# Residue Swaps Across One Interface: A Nanobody on a Single-Stranded DNA-Binding Protein

The surface this binder covers is a mixed one. A greasy patch shared by a helix and neighboring strands lies beside strand positions bearing acidic side chains, and a flexible loop rich in glutamate runs along one edge. The target is a bacterial single-stranded DNA-binding protein, from a family that coats exposed DNA strands. The binder is a nanobody, a single antibody domain that makes most of its contacts through three loops, CDR1, CDR2 and CDR3. Structures and outcomes alike are computed, not measured: a model predicted each interface and judged from it how binding might change.

Target sequence: MAVRGLNKVFLIGNLGADPEMRYTPSGRAVTTFRLAVSRTWKDPNTGEQQQDTQWFRVVAWAQLAEICNRYLSRGRQVFVEGRLQTRSWEGQDGTRRYVTEVVAQDVVLLGAAPAVAEELPAIDLGVPPEEGLEEEEELPF

Starting binder sequence: QVQLQESGGGLVQAGGSLRLSCAASGSPVSENIVTWYRQAPGKQREWVATMLRSGQKLYASSVEGRFTLSRDNAKNTVYLQMNSLKPEDTAVYYCNLMRSGRDYWGQGTQVTVSS

Residues are numbered sequentially along each chain. In the starting model, binder residues W47, T50 and L58 sat against the target's I67, with W47 and L58 also reaching Y71. L52 touched V107, and Q56 lay at L109. Beside them, R53 formed a salt bridge with the target's E81. From CDR3, M98 rested on A62 and Q63, while S100 and R102 met the glutamates E138 and E137. Each step below altered the incumbent, the best design so far.

Step 1 paired two swaps, Q56L in CDR2 and M98R in CDR3. For binding to the target, the pair was predicted to be detrimental, and the incumbent stayed. Q56 had hydrogen-bonded through its side chain to the backbone of the target's L109, and M98 had packed against A62 and Q63. Neither new side chain could be placed reliably. Leucine cannot make that hydrogen bond, and arginine brings charge to a spot held by a greasy side chain; either may have hurt, and the step cannot separate them.

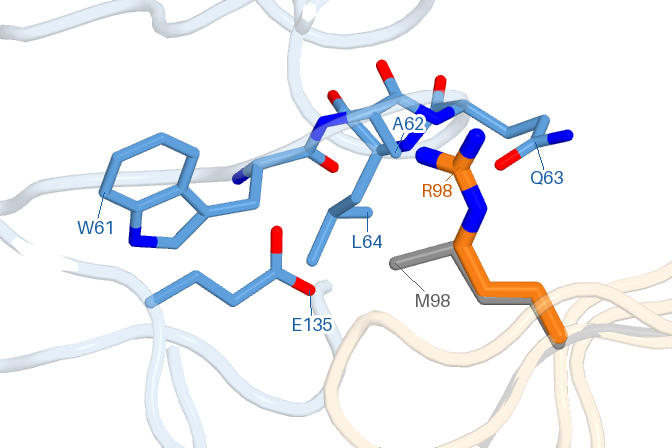
M98R near target residues W61, A62, Q63 and L64, laid onto the earlier design's pose, with the old side chain in gray, the new one in orange and the target in blue. Dashes in these pictures mark polar contacts in a single prediction; the discussion ignores those that don't recur across predictions.

Step 2 tried L58K in CDR2. By the model's reckoning, the L58K variant was a weaker binder than the incumbent, which was kept. L58 had nestled among the target's I67, Y71 and L109, and the model gave no trustworthy position for the lysine. A likely reason is that a charged side chain is poorly suited to such largely greasy surroundings.

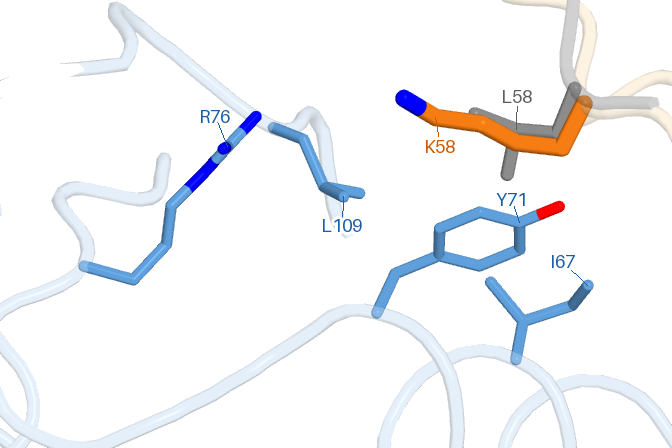
L58K beside target residues I67, Y71 and L109.

Step 3 tried S54Y, also in CDR2. The swap likely made the binder neither tighter nor looser than the incumbent, so S54 was retained. The serine had offered only a backbone hydrogen bond to the target's D106. The tyrosine kept that bond, added a hydrogen bond to E81 and packed against F79, E81, D106 and V108. The contacts do not explain why so much added touch brought no predicted gain.

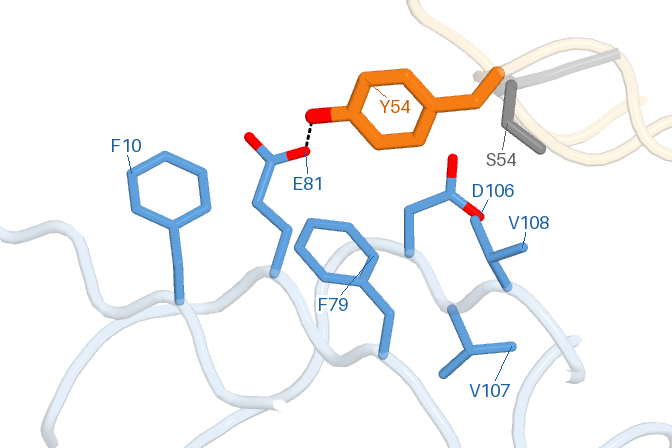
S54Y beside target residues F79, E81, D106 and V108.

Step 4 tried L52Y in CDR2. For binding to the target, this swap was predicted to be strongly detrimental, and the incumbent stood. L52 had packed against V107 on a target strand, whereas the tyrosine had no dependable placement. Its larger, more polar side chain may simply not suit the space that leucine occupied.

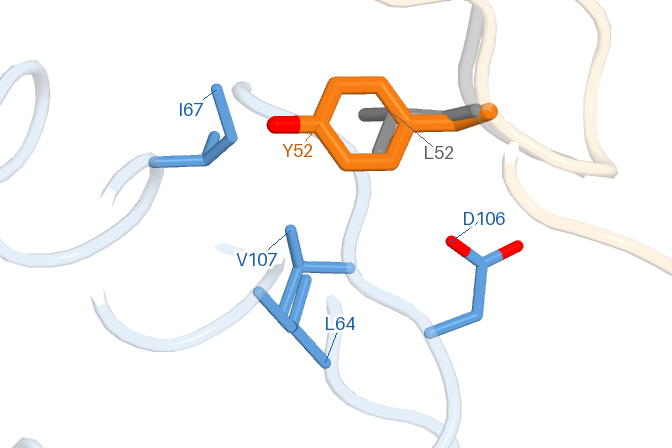
L52Y near target residues L64, I67, D106 and V107, laid onto the earlier design's pose.

Step 5 returned to CDR3 with M98V. By the model's reckoning, the M98V variant was a weaker binder than the incumbent, and M98 remained. The methionine had covered the target's A62 and Q63; the valine's position was too uncertain to read contacts from. Valine is greasy too, but shorter, so lost reach is a plausible cause.

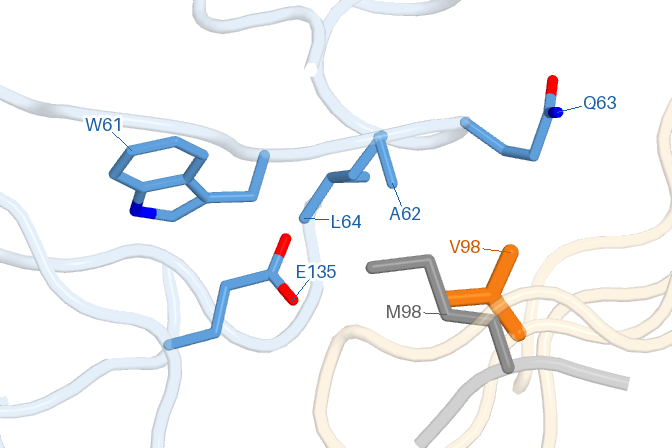
M98V beside target residues W61, A62, Q63 and L64.

Step 6 joined S54R in CDR2 to G101I in CDR3. Together they likely made the binder much tighter than the incumbent, by prediction, and both were carried forward. At 54, the backbone bond to D106 persisted, while the new arginine formed salt bridges with the target's E81 and D106 and packed on F79 and V108. At 101, a glycine with little contact gave way to an isoleucine that packed on W61 and L133, with a backbone hydrogen bond to R28. M98 also came to touch W61. Positive charge facing two acids is an appealing explanation, but this step alone could not apportion the gain.

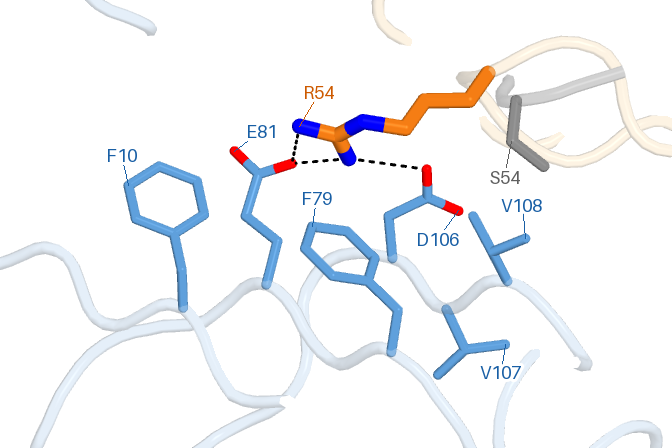
S54R beside target residues F79, E81, D106 and V108.

Step 7 combined L52A and Y59N, both in CDR2. For binding to the target, the pair was predicted to be strongly detrimental, and neither was kept. L52 had packed on V107, and Y59 had made a backbone hydrogen bond to Y71. Neither replacement settled into a reliable pose. Alanine offers much less greasy surface than leucine, which may have contributed, but the share owed to each swap is unknown.

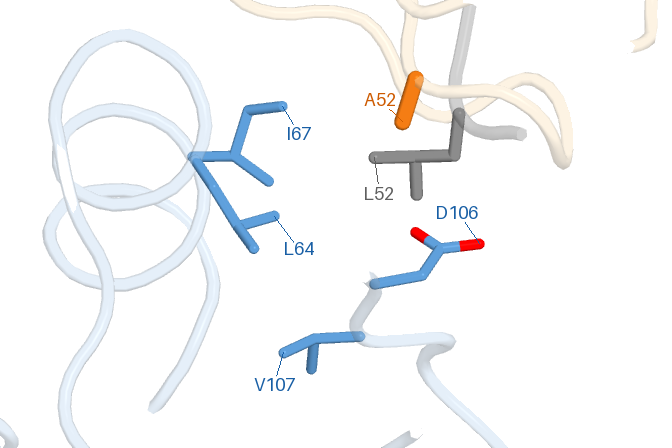
L52A beside target residues L64, I67, D106 and V107.

Step 8 tried Q56M in CDR2. By the model's reckoning, the Q56M variant was a much weaker binder than the incumbent, so Q56 stayed. The methionine still packed on L109 and added V108, but the side-chain hydrogen bond to the backbone of L109 was gone. Nearby, R54 lost its salt bridge with D106, although D103 gained one with the target's R28. The likeliest reading is that greasy contact did not make up for the lost polar ones.

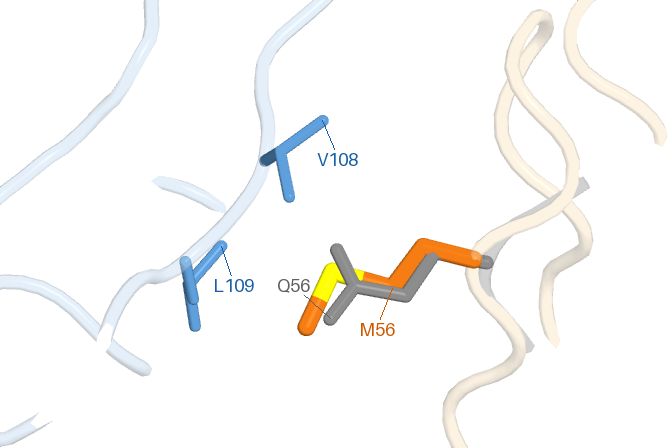
Q56M beside target residues V108 and L109.

Step 9 tried L58N in CDR2. The swap likely made the binder much looser than the incumbent, by prediction, and L58 was retained. The leucine's neighbors were the target's I67, Y71 and L109, and no confident placement emerged for asparagine. Being smaller and polar, it probably had little to offer this mostly greasy patch.

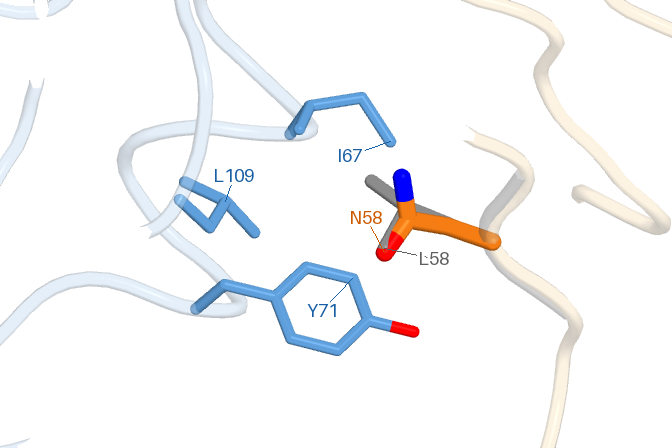
L58N near target residues I67, Y71 and L109, laid onto the earlier design's pose.

Step 10 tried I101G in CDR3, restoring the original glycine while leaving R54 in place. For binding to the target, the swap was predicted to be neutral, and the incumbent kept its isoleucine. Packing on W61 and L133 disappeared, but the backbone hydrogen bond to R28 survived. Because the design held its predicted strength without I101, most of the gain in step 6 can be inferred to come from S54R.

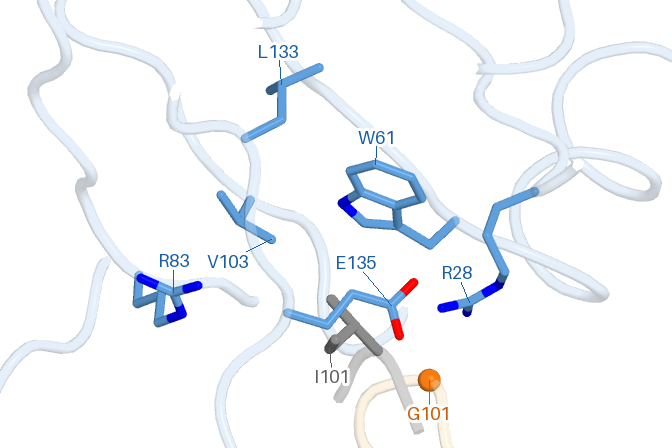
I101G beside target residues R28, W61 and L133.

Step 11 paired R99G with S100G in CDR3. By the model's reckoning, the double variant was a much weaker binder than the incumbent, which was left unchanged. R99 had packed on the target's E138, and S100 had lain only loosely near R83 and Q105; the glycines held no steady contact. Elsewhere, R53 lost its salt bridge with E81 while gaining a hydrogen bond to the backbone of Q105. Removing a positive charge near the acidic loop may have mattered, but the two swaps were not separated.

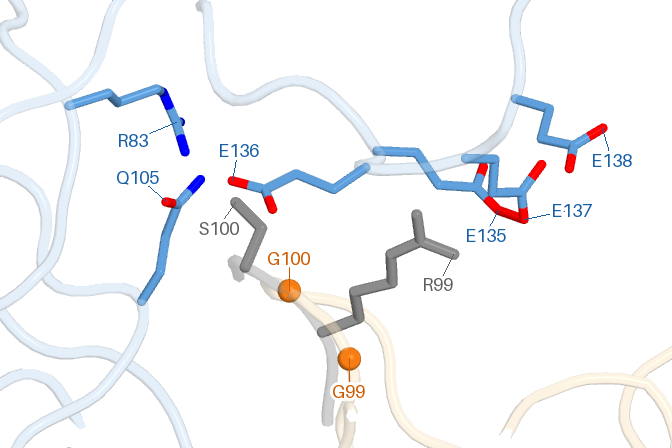
R99G and S100G near target residues R83, Q105 and E138.

Step 12 tried I101L in CDR3. The swap likely made the binder neither tighter nor looser than the incumbent, and I101 stayed. Leucine preserved the backbone hydrogen bond to R28 and the packing on W61 and L133, adding only contact with E134. The two side chains are alike in size and greasiness, which fits the level result.

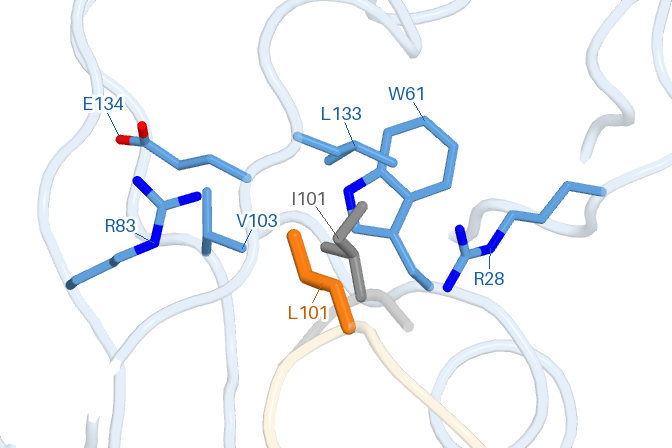
I101L beside target residues R28, W61, L133 and E134.

Step 13 tried L58F in CDR2. For binding to the target, this swap was predicted to be highly beneficial, and F58 joined the incumbent. The neighbors did not change: leucine and phenylalanine both packed on I67, Y71 and L109. The contact list therefore does not account for the size of the gain, though a somewhat larger, aromatic side chain may fill this patch better.

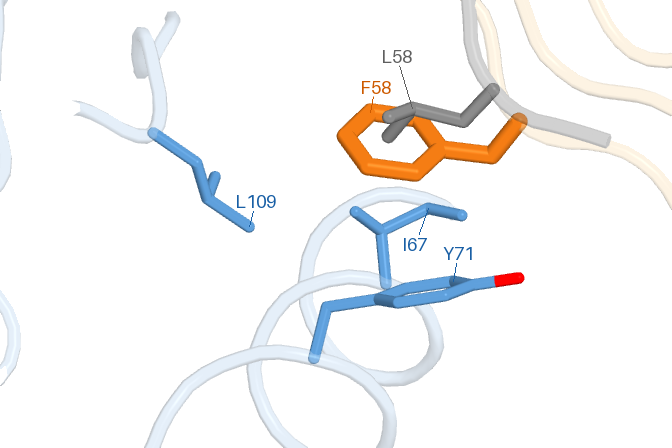
L58F beside target residues I67, Y71 and L109.

Step 14 tried R53K in CDR2. By the model's reckoning, the R53K variant was as good a binder as the incumbent, and R53 was kept. Lysine maintained the salt bridge with E81, along with the backbone hydrogen bond to D106 and the packing there. Preserving the positive charge probably explains the even outcome.

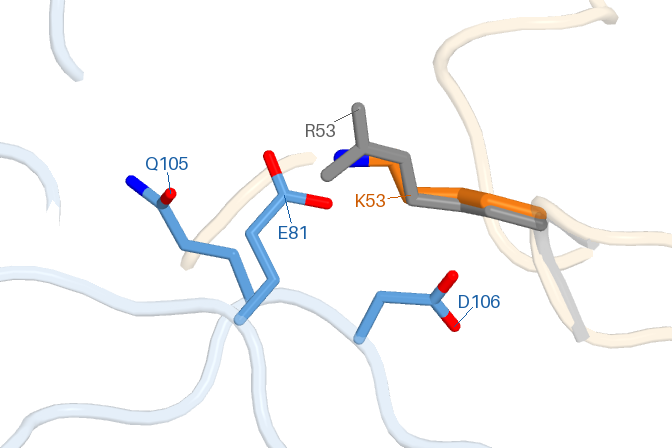
R53K beside target residues E81, Q105 and D106.

Step 15 tried F58W in CDR2. The swap likely made the binder much looser than the incumbent, by prediction, and F58 remained. Tryptophan touched the same I67, Y71 and L109, but R54 lost its salt bridge with D106, D103 lost its hydrogen bond to Q63, and L52 shifted from V107 to L64. Tryptophan's extra bulk may have disturbed its surroundings.

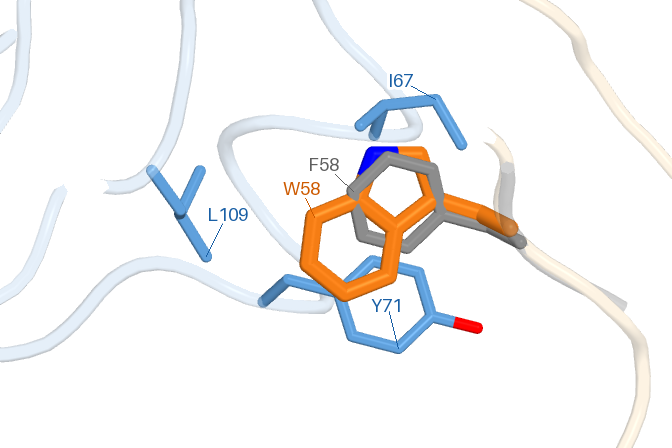
F58W beside target residues I67, Y71 and L109.

Step 16 combined I33L in CDR1 with Q56N in CDR2. For binding to the target, the pair was predicted to be strongly detrimental, and the incumbent stood. L33 still packed on L64, as I33 had. N56, however, only grazed V108 and L109, without the hydrogen bond to the backbone of L109. N96 also lost its hydrogen bond to Q63. Asparagine's shorter side chain is a plausible culprit, though the pairing leaves that unproven.

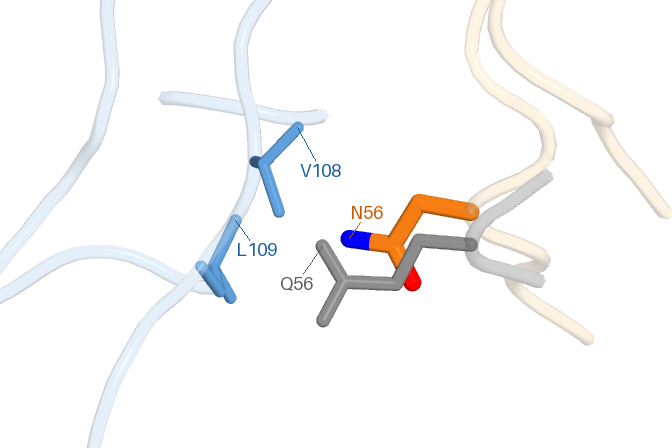
Q56N beside target residues V108 and L109.

Step 17 tried S100D in CDR3. By the model's reckoning, the S100D variant was a stronger binder than the incumbent, and D100 was carried forward. The serine had made only slight contact with the target's R83, Q105 and E135. The aspartate formed a salt bridge with R83 and a hydrogen bond to Q105, while I101 exchanged its contact with L133 for one with E136. Opposite charges meeting at R83 offer the simplest explanation.

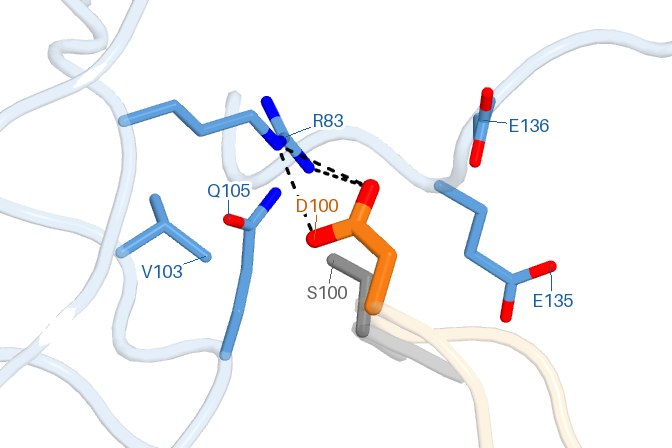
S100D beside target residues R83, Q105, E135 and E136.

The overall best design was the one reached at step 17, carrying S54R, G101I, L58F and S100D. It was predicted to bind far better than the start.

Final binder sequence: QVQLQESGGGLVQAGGSLRLSCAASGSPVSENIVTWYRQAPGKQREWVATMLRRGQKFYASSVEGRFTLSRDNAKNTVYLQMNSLKPEDTAVYYCNLMRDIRDYWGQGTQVTVSS

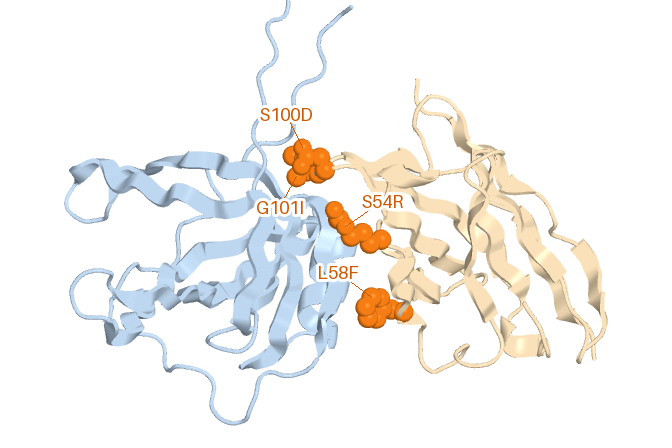
The whole final complex, with the target in pale blue, the binder in pale orange and the side chains that differ from the start as orange spheres.

What does this target want from a binder? At position 58, facing the target's I67, Y71 and L109, the predictions favor phenylalanine; leucine was serviceable, while lysine, asparagine and the bulkier tryptophan all fell short. At 52, they favor keeping leucine near V107, since tyrosine failed alone and alanine failed in a pair.

Facing the acidic E81 and D106, the predictions favor positive charge. Arginine at 54 appears to have supplied most of an early gain, while uncharged tyrosine there brought none, and at 53 lysine served as well as arginine. Facing R83, they favor the opposite charge, as aspartate at 100.

Position 56 is best left as glutamine, whose side chain bonds to the backbone of L109. Methionine failed there alone, and leucine and asparagine failed in pairs. Methionine at 98 is also worth keeping near A62 and Q63: valine was weaker, and arginine was tested only alongside another swap. Position 101 is forgiving, with glycine, isoleucine and leucine predicted to perform about equally.

The things to avoid, then, are polar or oversized side chains in the greasy patch, and greasy replacements for the glutamine at 56. Contact alone is a poor guide, since some swaps gained or kept neighbors without any predicted benefit.